User: Which surface of the small ubiquitin-related modifier (SUMO) does this nanobody cover?

Target: MSGVNRDNGKKPAAAAADEQRSTDVNLKVKSQKRKTMYFRMKRDTPLQELIDVYSKRYDIYNFRFLFNGQGINPKLTAIQSGMKDGDEIDAMLHVDGGGGRLVQ

Starting binder: QGQLVESGGGLVQPGGSLRLSCADAGDTSAVFLQAWYRQAPGKERELVARIYSDGIIRYADFVKGRFTISRDNAKSTLYLQMNSLKPEDTAMYYCARVDEGDVVRIYWGQGTRVTVSA

Folding the sequences together gives this model.
């Protein structure tokens, strides 16, 4: 563990970022046709929040989200799902390149 | 950096009402959505309601018209009006805030307890 300032001294941006990293996870959400989104959240945040943000950004509510090829459970957290800092989640649609809002 | 502080929880009889508040002292310029979640003992934290910065609102299916999310931007406060409360609504209620930017950041309050019992 490096760079954590725990004494409520001056709060330089780097020290605050380091303290937040000790309790947070950074995750990426990728899809084939859309820009990668980067998330920073508490390790115990329900993955539903990440799904809701990603889906709202693109106005698509039938993505399937995969971690290591397996569907994620939105009610579980990153730590419960075995996700580590920097891990990637794939946002997938079953359509063959059409409107992007359909699931087979 | 925001600090989210929930209030308004308490003990209420079935059929009663409570209004939860979430005060947000931080910079709100980047808010993408705000939400209420709840966690009953022994269960996973689950979405109750969310409101996006464009005003779109969504409720969990179990709400069935009983709860209303709203916000007062002048007071930087998110509300959850809870009517027709049932024993199964007993839980810790948490507010959440999602900020957009180069990195999406998700913040939580510490929660307020709601107990619904005869």
């Amino acid at each position: 563990m490096s760079g954590v300032n725990r004494d409520n001294g001056k709060k330089p941006a780097a020290a605050a970022a380091d303290e937040q990293r000790s309790t947070d996870v950074n995750l990426k959400v990728k899809s084939q046709k859309r820009k990668t989104m980067y998330f920073r959240m508490k390790r115990d945040t329900p993955l539903q929040e990440l799904i809701d943000v990603y889906s709202k950004r693109y106005d698509i509510y039938n993505f399937r989200f995969l971690f290591n090829g397996q569907g994620i459970n939105p009610k579980l957290t990153a730590i419960q799902s075995g996700m580590k800092d920097g891990d990637e989640i794939d946002a997938m649609l079953h359509v063959d390149g059409g409107g992007g809002r359909l699931v087979q | 950096q925001g600090q989210l502080v929930e209030s308004g929880g308490g003990l209420v009889q079935p059929g009663g009402s409570l209004r939860l508040s979430c005060a947000d002292a931080g910079d709100t310029s980047a808010v993408f959505l705000q939400a209420w979640y709840r966690q009953a003992p022994g269960k996973e934290r689950e979405l109750v309601a969310r409101i996006y910065s464009d005003g779109i609102i969504r409720y969990a299916d179990f709400v069935k018209g009983r709860f209303t999310i709203s916000r007062d931007n002048a007071k930087s406060t998110l509300y959850l009006q809870m009517n027709s409360l049932k024993p199964e609504d007993t839980a810790m209620y948490y507010c959440a805030r999602v900020d957009e930017g180069d990195v999406v950041r998700i913040y939580w309050g510490q929660g307020t307890r709601v107990t619904v019992s005869a």

Reply: It covers a strand, the helix beside it and the connecting loop. The binder's CDR3 pairs backbone to backbone with target Y38 and R40, while CDR1 and CDR2 meet the helix around target D52 to R57. Numbering is sequential along each chain, not an antibody scheme. All structures and outcomes here are computed, not measured.

User: Gain, loss or no change from I to L at binder position 106?

Reply: A large predicted loss. In CDR3, I106 rests against target M41, T45 and E49. Leucine keeps the backbone hydrogen bond to target R40 but trades T45 for F39. Both side chains are hydrophobic and equal in size, so the branch point probably matters.

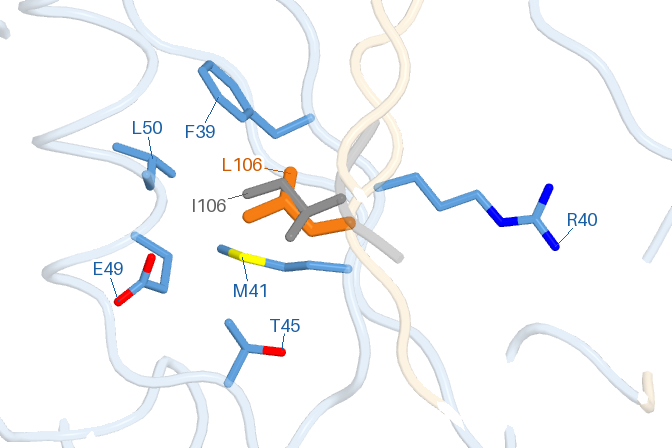
I to L at position 106, old side chain gray and new orange, with target F39, R40, M41, T45 and E49 in blue. Here and below, any dashes link polar atoms that lie close in one sampled model; the text follows the consensus of the predictions, so the two can differ.

User: Tighter or looser binding after V to Y at position 103?

Reply: Much looser, by prediction. This CDR3 valine lies across target Y38, F39 and R40. The tyrosine variant has no reliable placement, so crowding of the paired strands is only a guess.

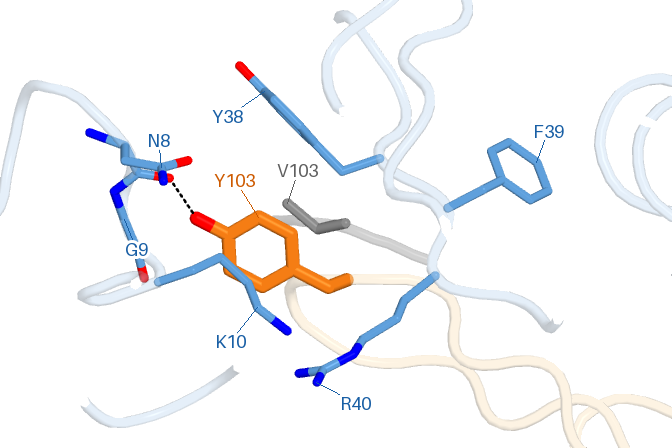
V to Y at position 103, with target Y38, F39 and R40.

User: Would you keep or drop V to L at position 98?

Reply: Drop it; predicted binding suffers badly. Binder V98, in CDR3, touches V53 on the target helix. With leucine the complex is uncertain, perhaps because a longer side chain lacks room.

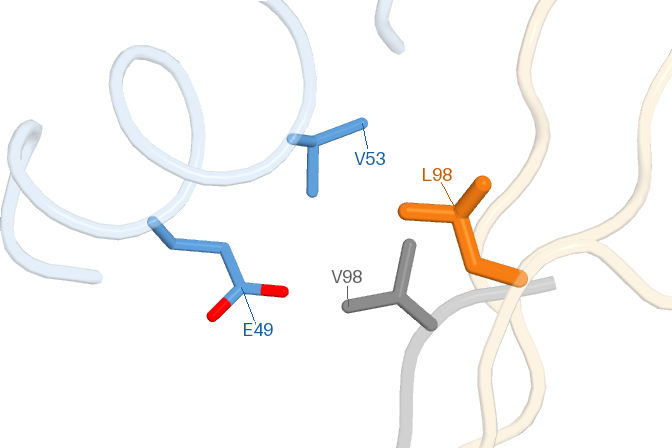
V to L at position 98, with target E49 and V53.

User: Gain or loss from I to T at position 106 with Y to W at position 107?

Reply: A heavy computed loss, with no dependable structure. Threonine puts a hydroxyl where isoleucine meets target M41, while binder Y107 has no stable target contact to lose. Poorer hydrophobic packing is plausible, but this step cannot separate the edits.

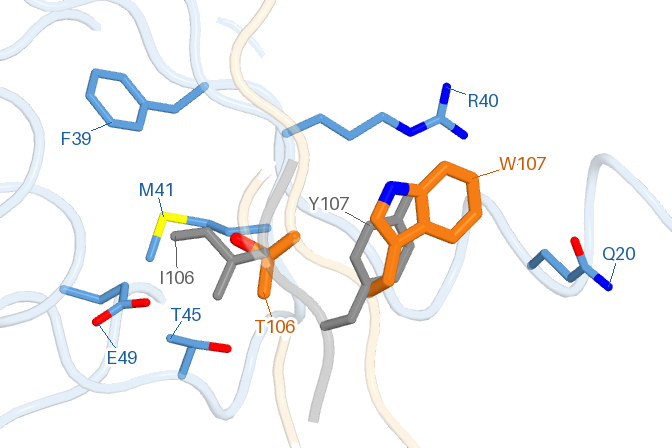
I to T at position 106 and Y to W at position 107, with target Q20, R40, M41, T45 and E49.

User: Tighter or looser after F to D at position 32 and Y to F at position 52?

Reply: Far looser in the model. Binder F32, in CDR1, covers target V53, K56 and R57, whereas aspartate only grazes V53. In CDR2, either ring at 52 leans on target K56. That suggests the lost ring at 32 is costly, though neither edit is tested alone.

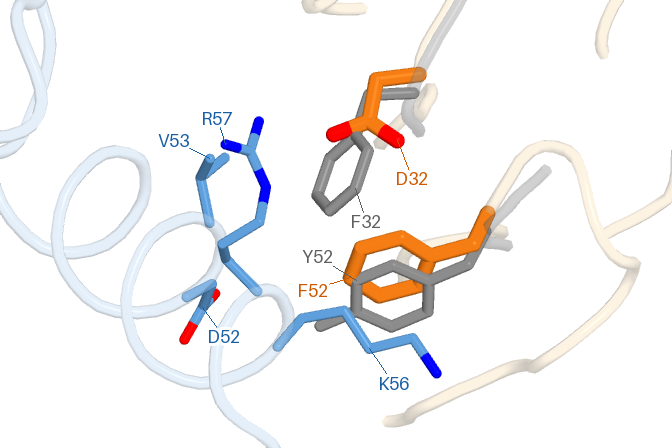
F to D at position 32 and Y to F at position 52, with target D52, V53, K56 and R57.

User: Keep or drop D to S at position 102?

Reply: Either way; predicted binding hardly shifts. Both residues just brush target Y38 from CDR3, so the charge seems dispensable. The running best retains aspartate.

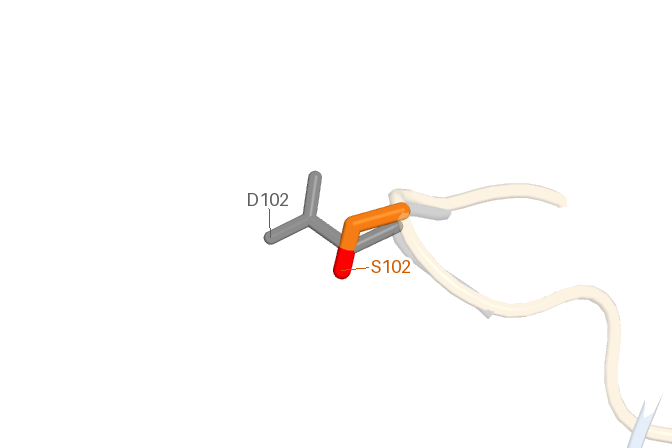
D to S at position 102, with no target residue near enough to draw.

User: Gain, loss or no change from D to Y at position 102?

Reply: A large modelled loss. Aspartate scarcely reaches target Y38, and the tyrosine variant cannot be placed with confidence. Since serine is tolerated, bulk may be the trouble.

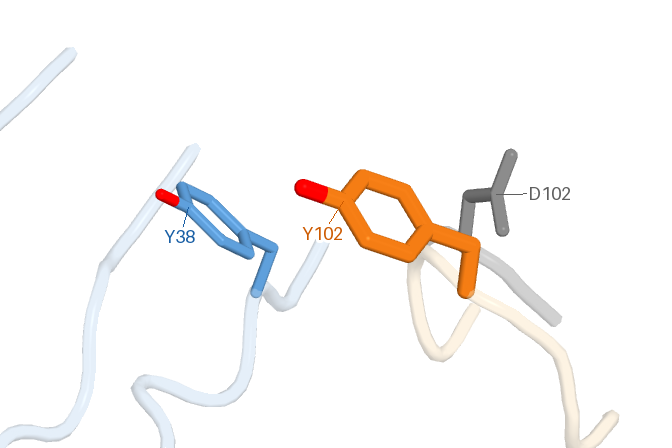
D to Y at position 102, with target Y38.

User: Tighter or looser after V to L at position 31?

Reply: Tighter, as predicted by the model, and L31 joins the running best. Neither residue at this CDR1 position steadily touches the target, so contacts don't explain the gain. An effect on the binder's neighboring F32 is conceivable.

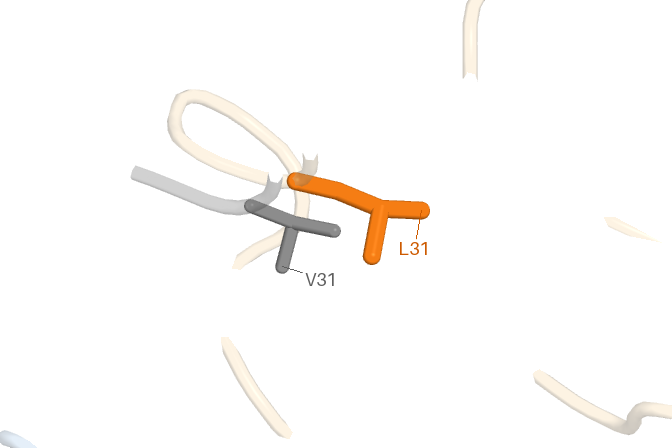
V to L at position 31, with no target residue near enough to draw.

User: Would you keep I to Y at position 106?

Reply: Drop it; expected binding falls sharply. Tyrosine hydrogen-bonds to target E49 but loses isoleucine's packing and its backbone bond to target R40. The binder shifts, and its framework Y37 and R45 leave target P46. The ring is probably too big for this site.

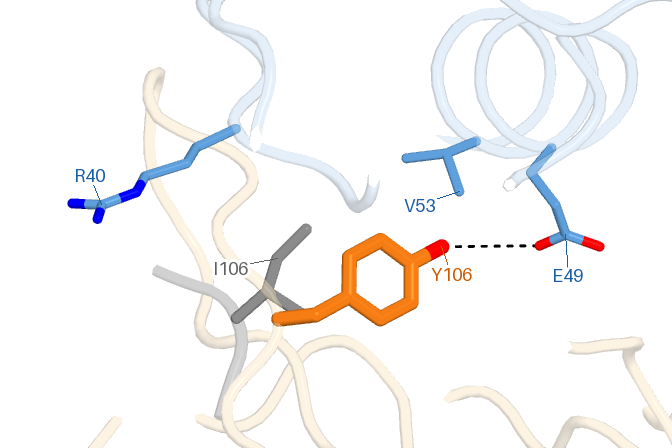
I to Y at position 106, the old binder overlaid on the new pose, with target R40, E49 and V53.

User: Gain or loss from R to K at position 50?

Reply: A large predicted loss. Binder R50, in CDR2, forms salt bridges with target E49 and D52 and also presses against D52. Lysine preserves the bridges without that packing, suggesting that arginine's broad, flat end matters beyond its charge.

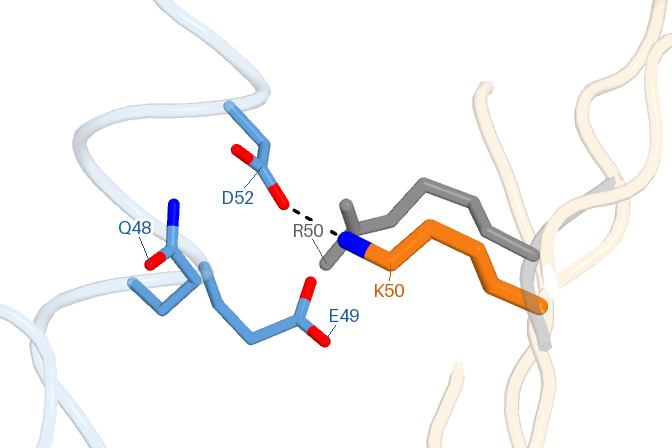
R to K at position 50, with target Q48, E49 and D52.

User: Tighter or looser after I to E at position 106?

Reply: Much looser in the prediction, which finds no trustworthy arrangement. Replacing isoleucine would presumably bury a negative charge between target M41 and the already acidic E49.

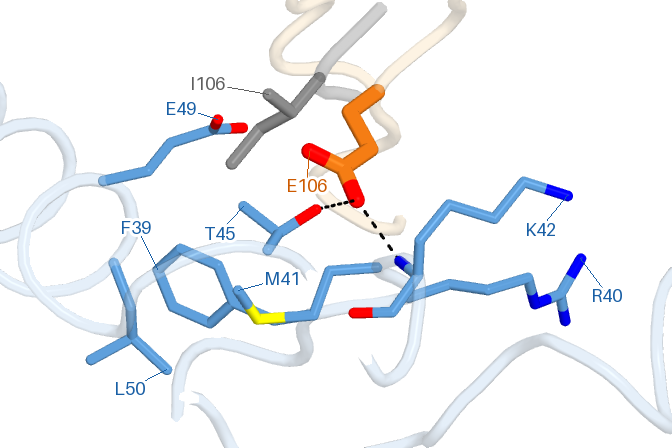
I to E at position 106, with target R40, M41, T45 and E49.

User: Keep or drop E to M at position 100?

Reply: Keep it; modelled binding improves, and M100 joins L31 in the running best. This CDR3 position gives up a salt bridge with target R57 to lie against target M37, and binder E44 gains a hydrogen bond to target Q80. A hydrophobic contact may be worth more here than a charge pair competing with water.

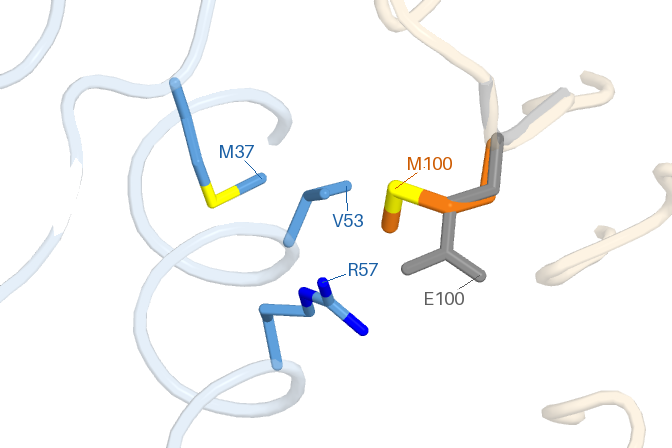
E to M at position 100, with target M37, V53 and R57.

User: On this background, gain or loss from I to L at position 106?

Reply: Again a large predicted loss. Leucine holds target R40, M41 and E49 but misses T45. Binder E44 and R45 also lose their respective contacts with target Q80 and P46. The repeat supports a poor fit for leucine's shape.

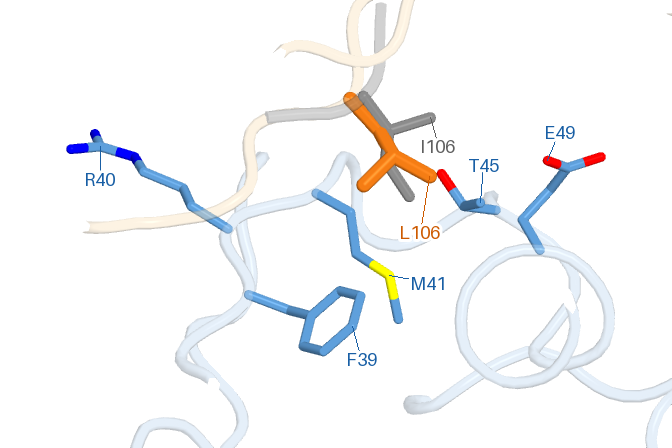
I to L at position 106, with target F39, R40, M41, T45 and E49.

User: Tighter or looser after D to L at position 102 and R to Y at position 105?

Reply: Far looser, by computation. Binder Y105 rests on target R40, removing a close pair of positive charges, and position 102 still only skims target Y38. Those changes sound harmless, but binder I106 loses touch with target T45. That may contribute, although neither edit can be singled out.

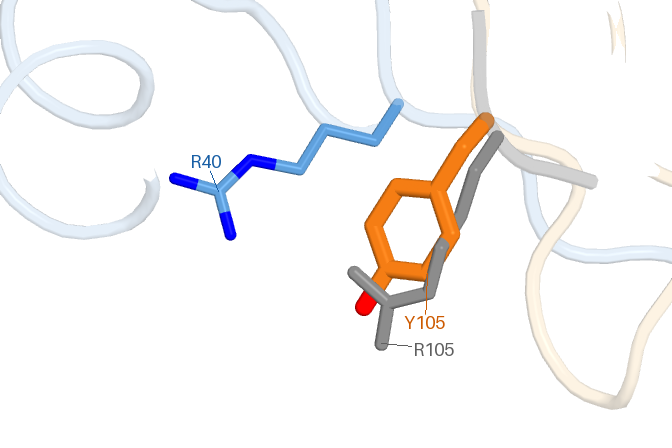
R to Y at position 105, the old binder overlaid on the new pose, with target R40.

User: Would you keep Y to T at position 52 with D to G at position 54?

Reply: Drop the pair; predicted binding is much weaker. CDR2 holds target K56 through Y52's ring and D54's salt bridge. Threonine hardly reaches that lysine, and glycine makes no lasting contact. Releasing K56 is a likely cause, with each edit's share unknown.

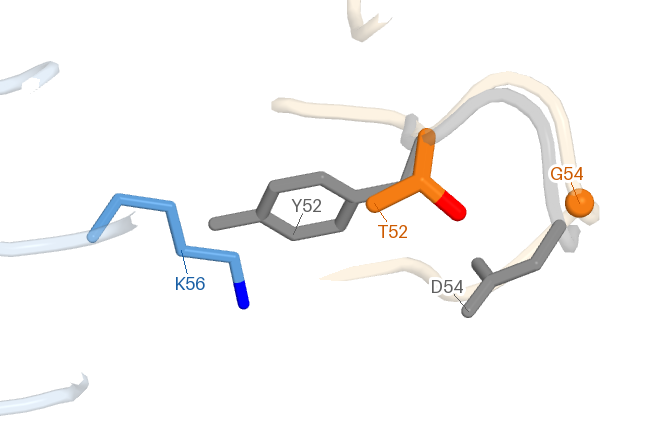
Y to T at position 52 and D to G at position 54, the old binder overlaid on the new pose, with target K56.

User: Gain, loss or no change from L to S at position 33 and Q to M at position 34?

Reply: A predicted gain, and both CDR1 edits enter the running best. Binder L33 grazes target E49 and V53, while S33 and both residues at 34 lack steady target contact. Elsewhere, binder Y52 gains a hydrogen bond and packing with target D52, and binder V104 meets target V53, though binder V98 leaves target E49. The benefit looks indirect and cannot be assigned to either edit.

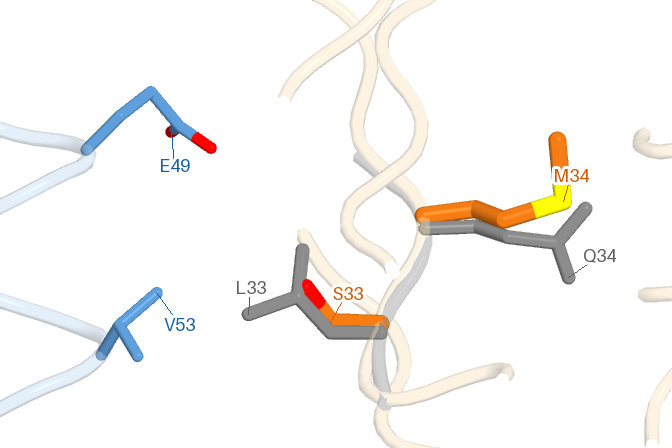
L to S at position 33 and Q to M at position 34, with target E49 and V53.

User: Tighter or looser after I to V at position 106?

Reply: Neither, really, in the model, so isoleucine stays. Valine keeps the backbone bond to target R40 and the packing with M41 and E49, while binder Y52 lets go of target D52. Valine also misses target T45, so that contact alone cannot explain leucine's result. More likely the site favors a nonpolar side chain branched at the beta carbon, a shape that suits strands.

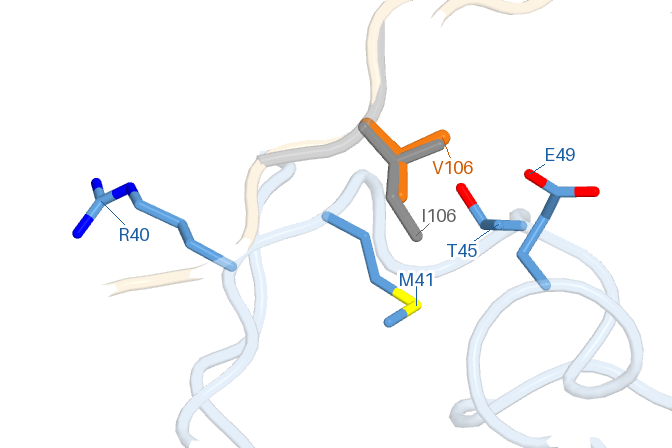
I to V at position 106, with target R40, M41, T45 and E49.

User: Which design comes out best, and what does this target want?

Reply: The best carries L31, S33, M34 and M100. It is predicted to bind far better than the start, with a confidently modelled interface.

Its sequence: QGQLVESGGGLVQPGGSLRLSCADAGDTSALFSMAWYRQAPGKERELVARIYSDGIIRYADFVKGRFTISRDNAKSTLYLQMNSLKPEDTAMYYCARVDMGDVVRIYWGQGTRVTVSA

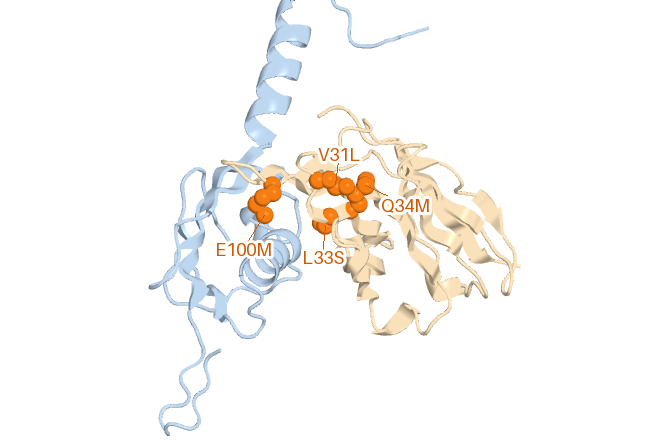
The whole final complex, target pale blue and binder pale orange, with side chains that differ from the start as orange spheres.

Along the target strand, the predictions favor a CDR3 that pairs with the backbone and offers compact hydrophobic side chains: binder V103, V104 and isoleucine or valine at 106, with M100 reaching target M37. At the helix, they favor binder F32 and V98 against target V53, arginine at 50 for target E49 and D52, and an aromatic ring at 52 with an acid at 54 around target K56. Framework Y37, R45 and W108 cover target P46, though no step varies them.

The predictions argue against leucine, tyrosine or glutamate at binder position 106, added bulk at 98, 102 or 103, lysine at 50, and trimming 52 and 54 together.